A phenylalanine set among helical valines and arginines is the landmark of this site on holo-[acyl-carrier-protein] synthase from Gammaproteobacteria. The site also takes in a glycine-rich loop and a helical patch bearing lysines. The binder is an antibody Fv.

Target sequence: MIGIGTDIVEIERVEAVWRRHQERFERRILTPDEVRICRARTQPWRYLAKRFAAKEAIAKSMGTGIGIALSWQDIELRAAPSGAPVVHLSPRGSALARKKGGSRVLLSLSDERAYAVAFAVLLA

Starting design: VH: QVQLVQSGAEVKKPGASVKVSCKAFGYIFELYRMHWVRQAPGQGLEWVGWINPLTGTTRYAQKFQGRVTMTRDTSISTAYMELSRLRSDDTAVYYCARFPWDILDARASWGQGTMVTVSS VL: DIQMTQSPSSVSASVGDRVTIACQASQYIDDVLNWYQQRPGKAPQLLIYKADTLGSGVPSRFSGSGSGTDFTLTINSLQPEDFATYYCQQEVYEGVTFGGGTKLEIK

Modelled complex:
Amino acid sequence: MIGIGTDIVEIERVEAVWRRHQERFERRILTPDEVRICRARTQPWRYLAKRFAAKEAIAKSMGTGIGIALSWQDIELRAAPSGAPVVHLSPRGSALARKKGGSRVLLSLSDERAYAVAFAVLLA
Amino acid sequence: QVQLVQSGAEVKKPGASVKVSCKAFGYIFELYRMHWVRQAPGQGLEWVGWINPLTGTTRYAQKFQGRVTMTRDTSISTAYMELSRLRSDDTAVYYCARFPWDILDARASWGQGTMVTVSS
Amino acid sequence: DIQMTQSPSSVSASVGDRVTIACQASQYIDDVLNWYQQRPGKAPQLLIYKADTLGSGVPSRFSGSGSGTDFTLTINSLQPEDFATYYCQQEVYEGVTFGGGTKLEIK
């Protein structure tokens, strides 16, 4: 285990941002494919909250957090056939993980009525 | 246009607290860390910490742990930095700043600065 | 914490000169290094980000290079408005550190 990261976000705060900015907020946090999935949801802000928490946690596990070393767009969450979240890093993100001695990121997500929480591990 | 506007100068006595505000314009306040940086007269830049406005999560430079509290009010896109138990060597200009991100949004902006003077 | 060492602490040069400022990180920071210019009495302004990319509106006489731990800022054909203090800054591992600054004085 090279690094770990966690993040928790209040869903109402994400909903407030989404209601004011919608597509602009979506495009800032989500990759094009994630935007498409998000817009098909009944409650897009819940999808956004989980992705926000997940990407923050993933970036923390890599030691940088979201910033100039690793942006929101460098991280995409995909689904395994089981439905479990699978982390995909851009070439820049993969290179960063390798420089830290890591090979892949594991992710666990959970939410309740009010909060979304994510936990990420950068594995050797 | 990214713009950060700070509250006005403060004069404080040792042992007091100060709270500086920073209102953001021209971008989605919640999505970018807000940094605080200070500069004592004639000295270099010193990072104080950052806040994630969406989550409220903070990180402080070790020197300020226990004395600084960063908060925000997302309804008015405003960040705050409160520094307690002030000493004369806390006299400085305090800046809020948004640093560059990746190539998709490398915009950076600094507030105009807030002079905090601590004198007995 | 990652320490950032700038050199020289000050330099005096003439208009038209080429000036080079160095910045060294105590740990590997890849290219996660920004440069700021601060004119007297003003807030800092972004000059270069990610080691070598010019900020918006920054003249092409400015350039940055480096990766890992050693970085340079170069000003080709110094102009009177370049009279300022220059800071390097790293933002890796969720903490931020600035170099001590380099004051550029024009003779």

Every structure and outcome here is computed rather than measured, so the effects on binding are best read as plausible estimates. Numbering is sequential along each chain. Binder residues are marked VH or VL, and unmarked residues belong to the target. Each variant is compared with the reference, the best design up to that point.

At the start, VH Leu31 and VH Leu54 both rest against Phe52. VH Trp101 lies on the loop at Ile66 and Gly67, while VH Glu30 and VL Asp30 form salt bridges with Arg20 and Lys99, respectively.

## Variant 1: VH L54F

Swapping leucine for phenylalanine in CDR-H2 leaves predicted affinity about the same. VH Leu54 touches Val9, Arg13, Val14 and Phe52. Phenylalanine keeps these, reaches Val17 and adds a backbone hydrogen bond to Arg13. Packing lost elsewhere, including that of VH Thr55 against Val9, may offset the additions. The reference is unchanged.

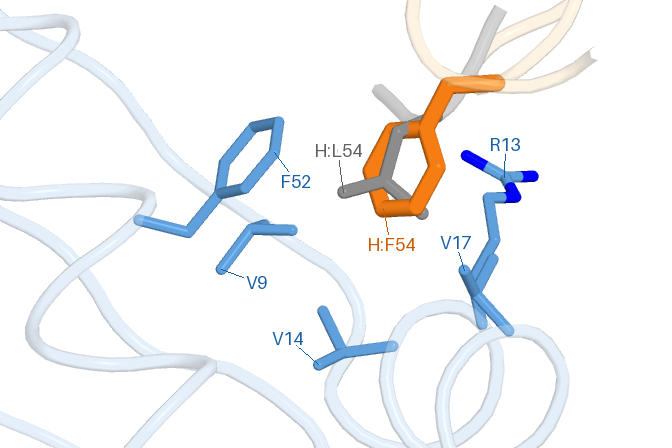
VH L54F beside Val9, Arg13, Val14, Val17 and Phe52, with the old side chain gray, the new one orange and target residues blue. The close-ups each come from a single predicted structure, whose polar contacts are dashed; the text goes by what most predictions agree on, which may be fewer bonds.

## Variant 2: VL Y93Q

VL Y93Q, in CDR-L3, is level with the reference by the score and is not kept. Glutamine gives up the tyrosine's packing against Gly63 but retains the hydrogen bond between their backbones. That bond needs no particular side chain, which may explain the tolerance.

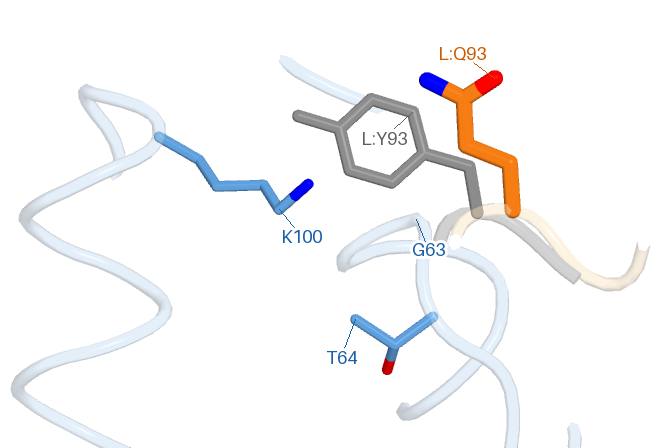
VL Y93Q with Gly63, Thr64 and Lys100.

## Variant 3: VH L54T

VH L54T brings a large predicted loss and is dropped. The variant cannot be placed reliably on the target, so there are no new contacts to compare. Threonine is probably too short and polar to replace leucine against Val9, Val14 and Phe52.

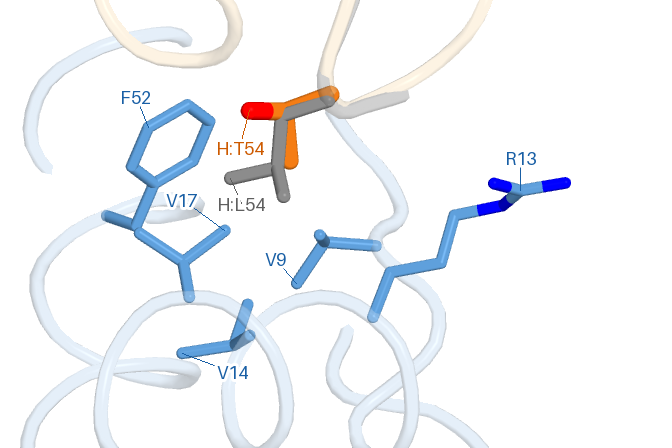
VH L54T with Val9, Arg13, Val14, Val17 and Phe52.

## Variant 4: VL V92F

Predicted affinity increases with VL V92F, and this variant becomes the reference. The CDR-L3 valine only grazes Gly63 and Thr64, whereas phenylalanine settles against Thr64, Ala69, Leu96 and Lys100. The larger ring appears to fill space between the target's loop and helix. VL Glu91 also gains contact with Ile68, although VL Asp30 and VL Tyr93 lose some packing.

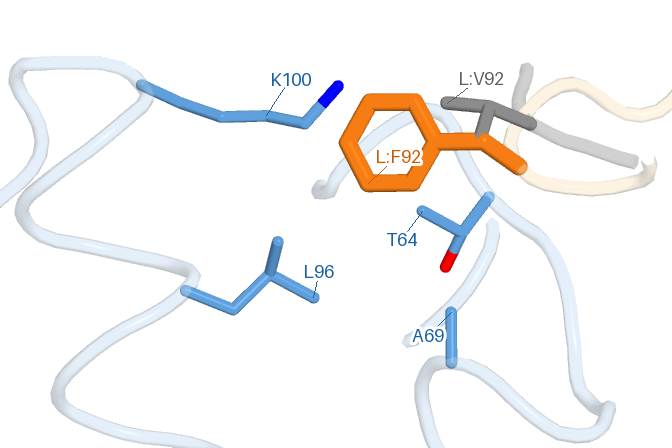
VL V92F with Thr64, Ala69, Leu96 and Lys100.

## Variant 5: VH L54F

On the reference carrying VL Phe92, VH L54F is inferior by the score and is set aside. Leucine here touches Val9, Arg13 and Phe52. The ring adds Val14, Val17 and Phe25, along with a backbone hydrogen bond to Arg13, while VL Glu94 loses Gly65. These contacts do not readily explain the loss.

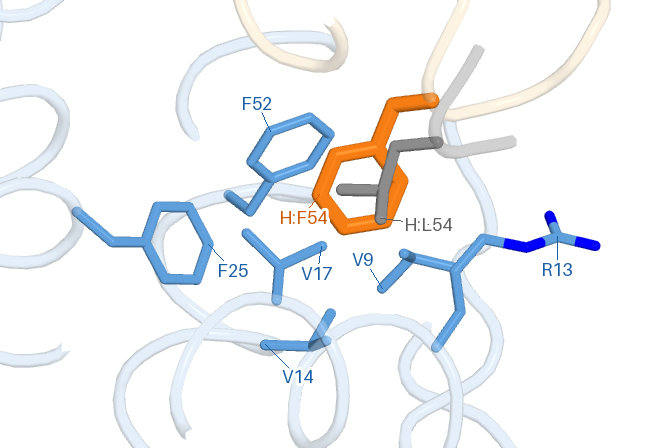
VH L54F among Val9, Arg13, Val14, Val17, Phe25 and Phe52.

## Variant 6: VH W101Y and VH I103T

Together, the CDR-H3 swaps W101Y and I103T give a predicted gain, and both are carried forward. In the preceding reference, VH Trp101 rests on Ile66 alone. Tyrosine covers Ile66 and Gly67 and forms a backbone-to-backbone hydrogen bond with Ile68. VH Ile103 only brushes Ile68 and Arg92, and its replacement makes no lasting contact.

A smaller ring may let the loops fit more closely, and threonine may suit a position that is little buried by the target. Neither swap is tested alone, so the credit cannot be divided.

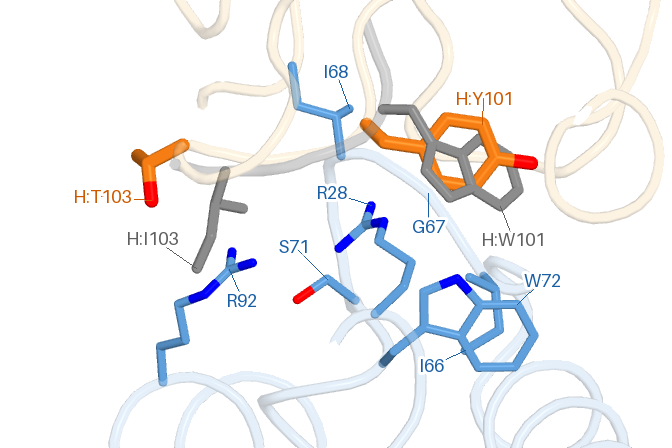
VH W101Y and VH I103T with Arg28, Ile66, Gly67, Ile68, Ser71, Trp72 and Arg92.

## Variant 7: VH I28L

With VH I28L in CDR-H1, predicted affinity decreases, so isoleucine stays. It lies against His21, Arg24 and Phe25, and leucine fails to hold Phe25. VH Leu54 also loses Val14, and new hydrogen bonds from VH Tyr101 to Trp72 and VL Tyr28 to Lys99 do not rescue the variant. Since the two side chains are isomers, the position of the branch seems to matter.

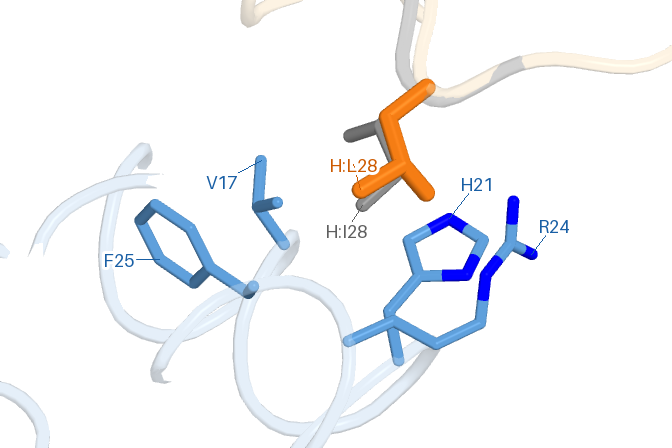
VH I28L with Val17, His21, Arg24 and Phe25.

## Variant 8: VH L54M

VH L54M is superior by the score and becomes the reference. Methionine keeps the leucine's contacts with Val9, Arg13, Val14 and Phe52, extends to Val17 and gains a backbone hydrogen bond to Arg13. Elsewhere, VH Tyr32 loses its packing against Arg28. A flexible, unbranched chain plausibly follows this largely nonpolar surface better than leucine or a rigid ring can.

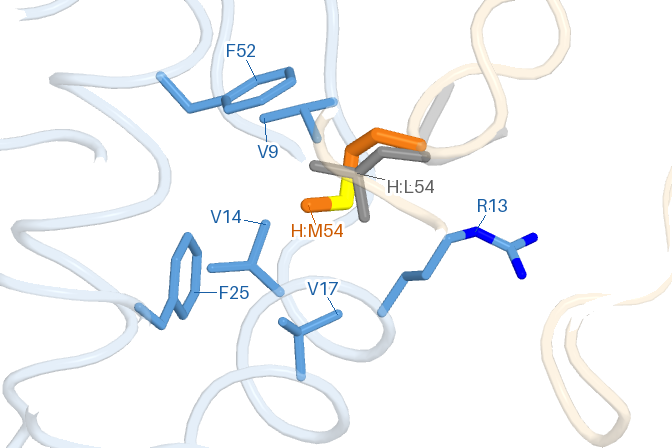
VH L54M among Val9, Arg13, Val14, Val17, Phe25 and Phe52.

## Variant 9: VH G26Q

VH G26Q makes no appreciable difference to predicted affinity and is not adopted. The CDR-H1 glycine scarcely reaches Arg24, and glutamine finds no stable partner, suggesting that the position lies outside the working interface.

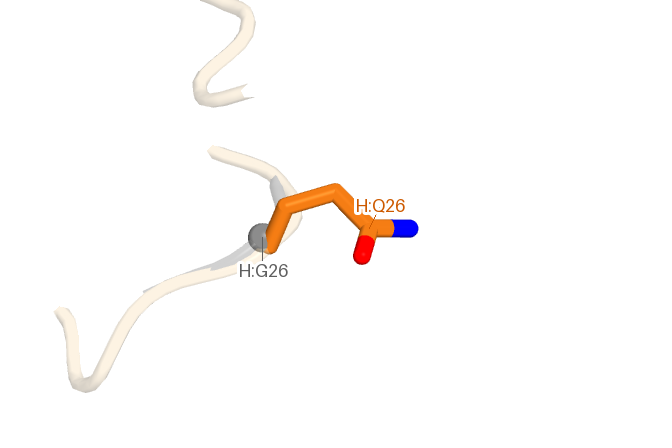
VH G26Q, with no target residue near enough to be drawn.

## Variant 10: VH M54F

A large predicted loss follows VH M54F, and methionine is retained. Phenylalanine touches the same residues and keeps the backbone bond to Arg13. Elsewhere, framework residue VH Thr74 loses its hydrogen bond to Arg13, and VH Leu104 picks up Gln73. The ring may disturb the surrounding fit, but the contacts alone do not account for so large a drop.

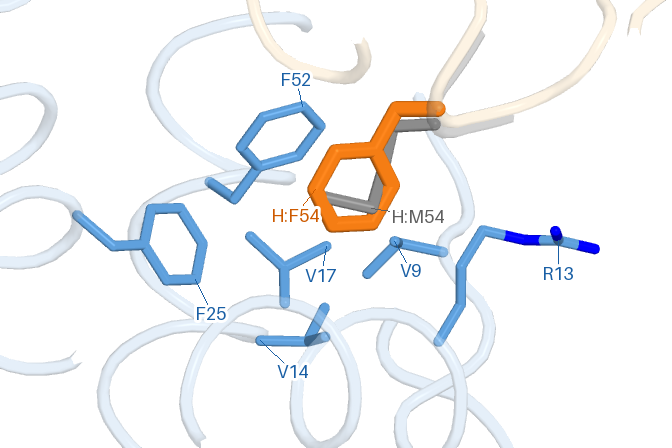
VH M54F among Val9, Arg13, Val14, Val17, Phe25 and Phe52.

## Variant 11: VH M54V

VH M54V is far inferior by the score, and the reference stands. Of the methionine's partners, valine reaches only Phe52. The changes extend further, as VH Ile28 loses Phe25, VH Leu31 loses Phe52 and VH Thr74 loses its bond to Arg13. As with threonine, a short chain branched near the backbone seems unable to span this patch.

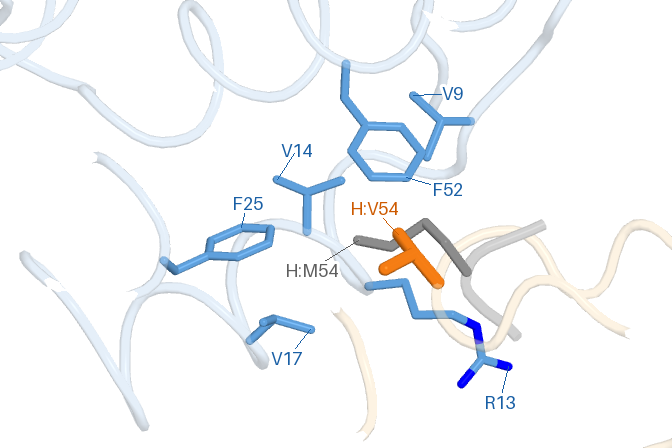
VH M54V with Val9, Arg13, Val14, Val17, Phe25 and Phe52.

## Variant 12: VH M54F and VL D30N

Predicted affinity decreases sharply when VH M54F is paired with VL D30N, and neither is kept. Phenylalanine again matches the methionine's contacts, while asparagine in CDR-L1 gives up the packing and salt bridge with Lys99. VL Asp31 gains a salt bridge to Arg92, but VH Leu31 leaves Phe52, and the hydrogen bonds from VH Asn52 to Glu56 and VH Thr74 to Arg13 disappear. VH M54F alone already gives a large predicted loss, so the cost of removing the charge is unknown.

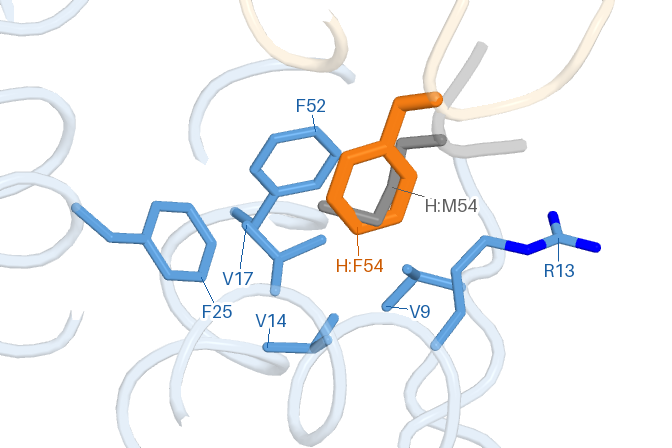
VH M54F in this variant, with Val9, Arg13, Val14, Val17, Phe25 and Phe52.

## Variant 13: VH L31N and VL D30Y

Combining VH L31N with VL D30Y produces a large predicted loss, and both are discarded. No dependable bound arrangement emerges. In the reference, VH Leu31 of CDR-H1 nestles among Phe25, Arg28, Ile29 and Phe52, a mostly hydrophobic setting that probably disfavors an amide. Tyrosine, for its part, cannot replace the charge that VL Asp30 offers Lys99. Either swap or both could be responsible.

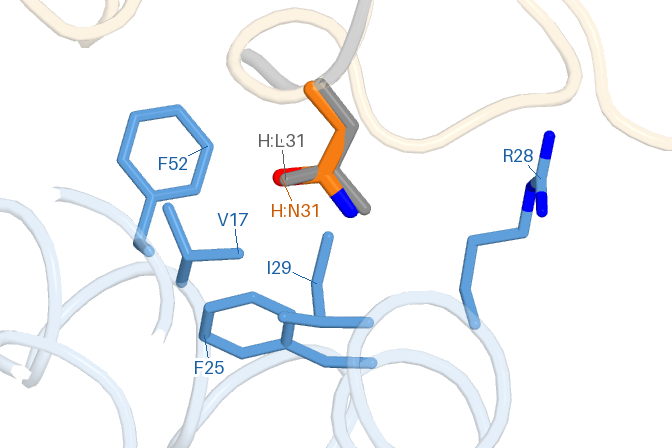
VH L31N, with the variant overlaid on the earlier design's pose, beside Val17, Phe25, Arg28, Ile29 and Phe52.

## Variant 14: VL Y49F

The framework swap VL Y49F roughly ties with the reference by the score and is not carried forward. Both rings lie against Ile68, which VL Val32 also contacts in the variant. The hydroxyl appears dispensable.

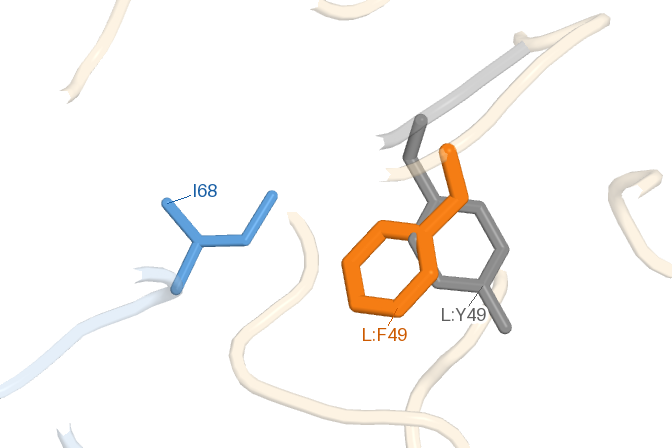
VL Y49F beside Ile68.

## Variant 15: VH E30S and VH R33S

With VH E30S and VH R33S in CDR-H1, predicted affinity decreases steeply, and the reference holds. VH Ser30 loses the glutamate's salt bridge to Arg20 and its packing against Val17. VH Arg33 only skims Glu56 and the loop from Thr64 to Ile66, and serine there just brushes Gly67. The salt bridge from VH Asp105 to Arg28 also goes, as does packing of VL Lys50 on Ile68 and VL Phe92 on Thr64. Lost charge pairing is a plausible cause, but neither swap is isolated.

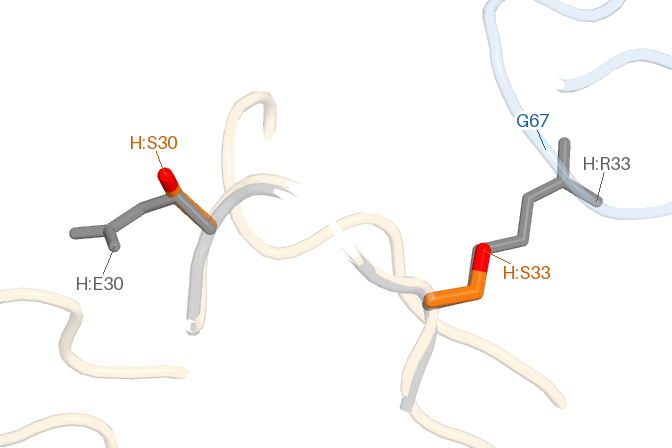
VH E30S and VH R33S near Gly67, with the old binder overlaid on the new pose.

## The resulting design

The best design overall is variant 8, which carries VL V92F and VH L54M, W101Y and I103T. It is far superior to the start by the score, and its interface is predicted with confidence.

Final sequence: VH: QVQLVQSGAEVKKPGASVKVSCKAFGYIFELYRMHWVRQAPGQGLEWVGWINPMTGTTRYAQKFQGRVTMTRDTSISTAYMELSRLRSDDTAVYYCARFPYDTLDARASWGQGTMVTVSS VL: DIQMTQSPSSVSASVGDRVTIACQASQYIDDVLNWYQQRPGKAPQLLIYKADTLGSGVPSRFSGSGSGTDFTLTINSLQPEDFATYYCQQEFYEGVTFGGGTKLEIK

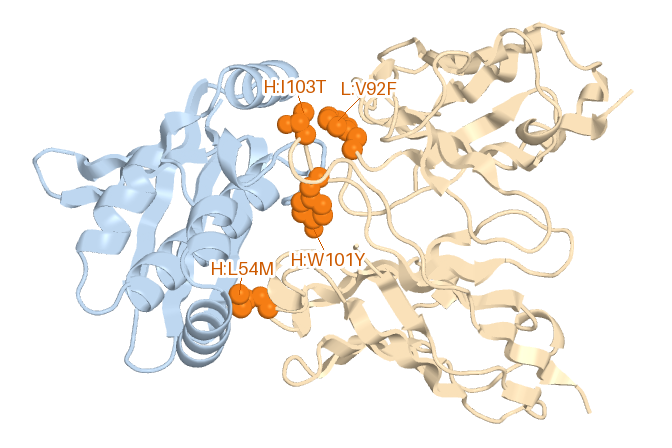
The whole final complex, with the target pale blue, the binder pale orange and side chains that differ from the start as orange spheres.

## What this target wants

Around Phe52 and Phe25, the predictions favor nonpolar side chains of particular shapes. VH position 54 does best with long, flexible methionine, ahead of leucine. Isoleucine is preferred to leucine at VH 28, and VH Leu31 looks worth preserving, although it is changed only as part of a pair.

Along the glycine-rich loop, they favor phenylalanine at VL 92, reaching from Thor64 to Leu96 and Lys100, and VH Tyr101 together with VH Thr103. Acidic residues meet the site's positive charges: VH Glu30 pairs with Arg20, VH Asp102 and VH Asp105 with Arg28, and VL Asp30 with Lys99, though their individual worth is untested. VH 26, VL 49 and VL 93 tolerate the swaps tried.

The predictions argue against valine or threonine at VH 54, against trading its methionine for phenylalanine despite their matching contacts, and against removing the charges at VH 30 and VH 33 together.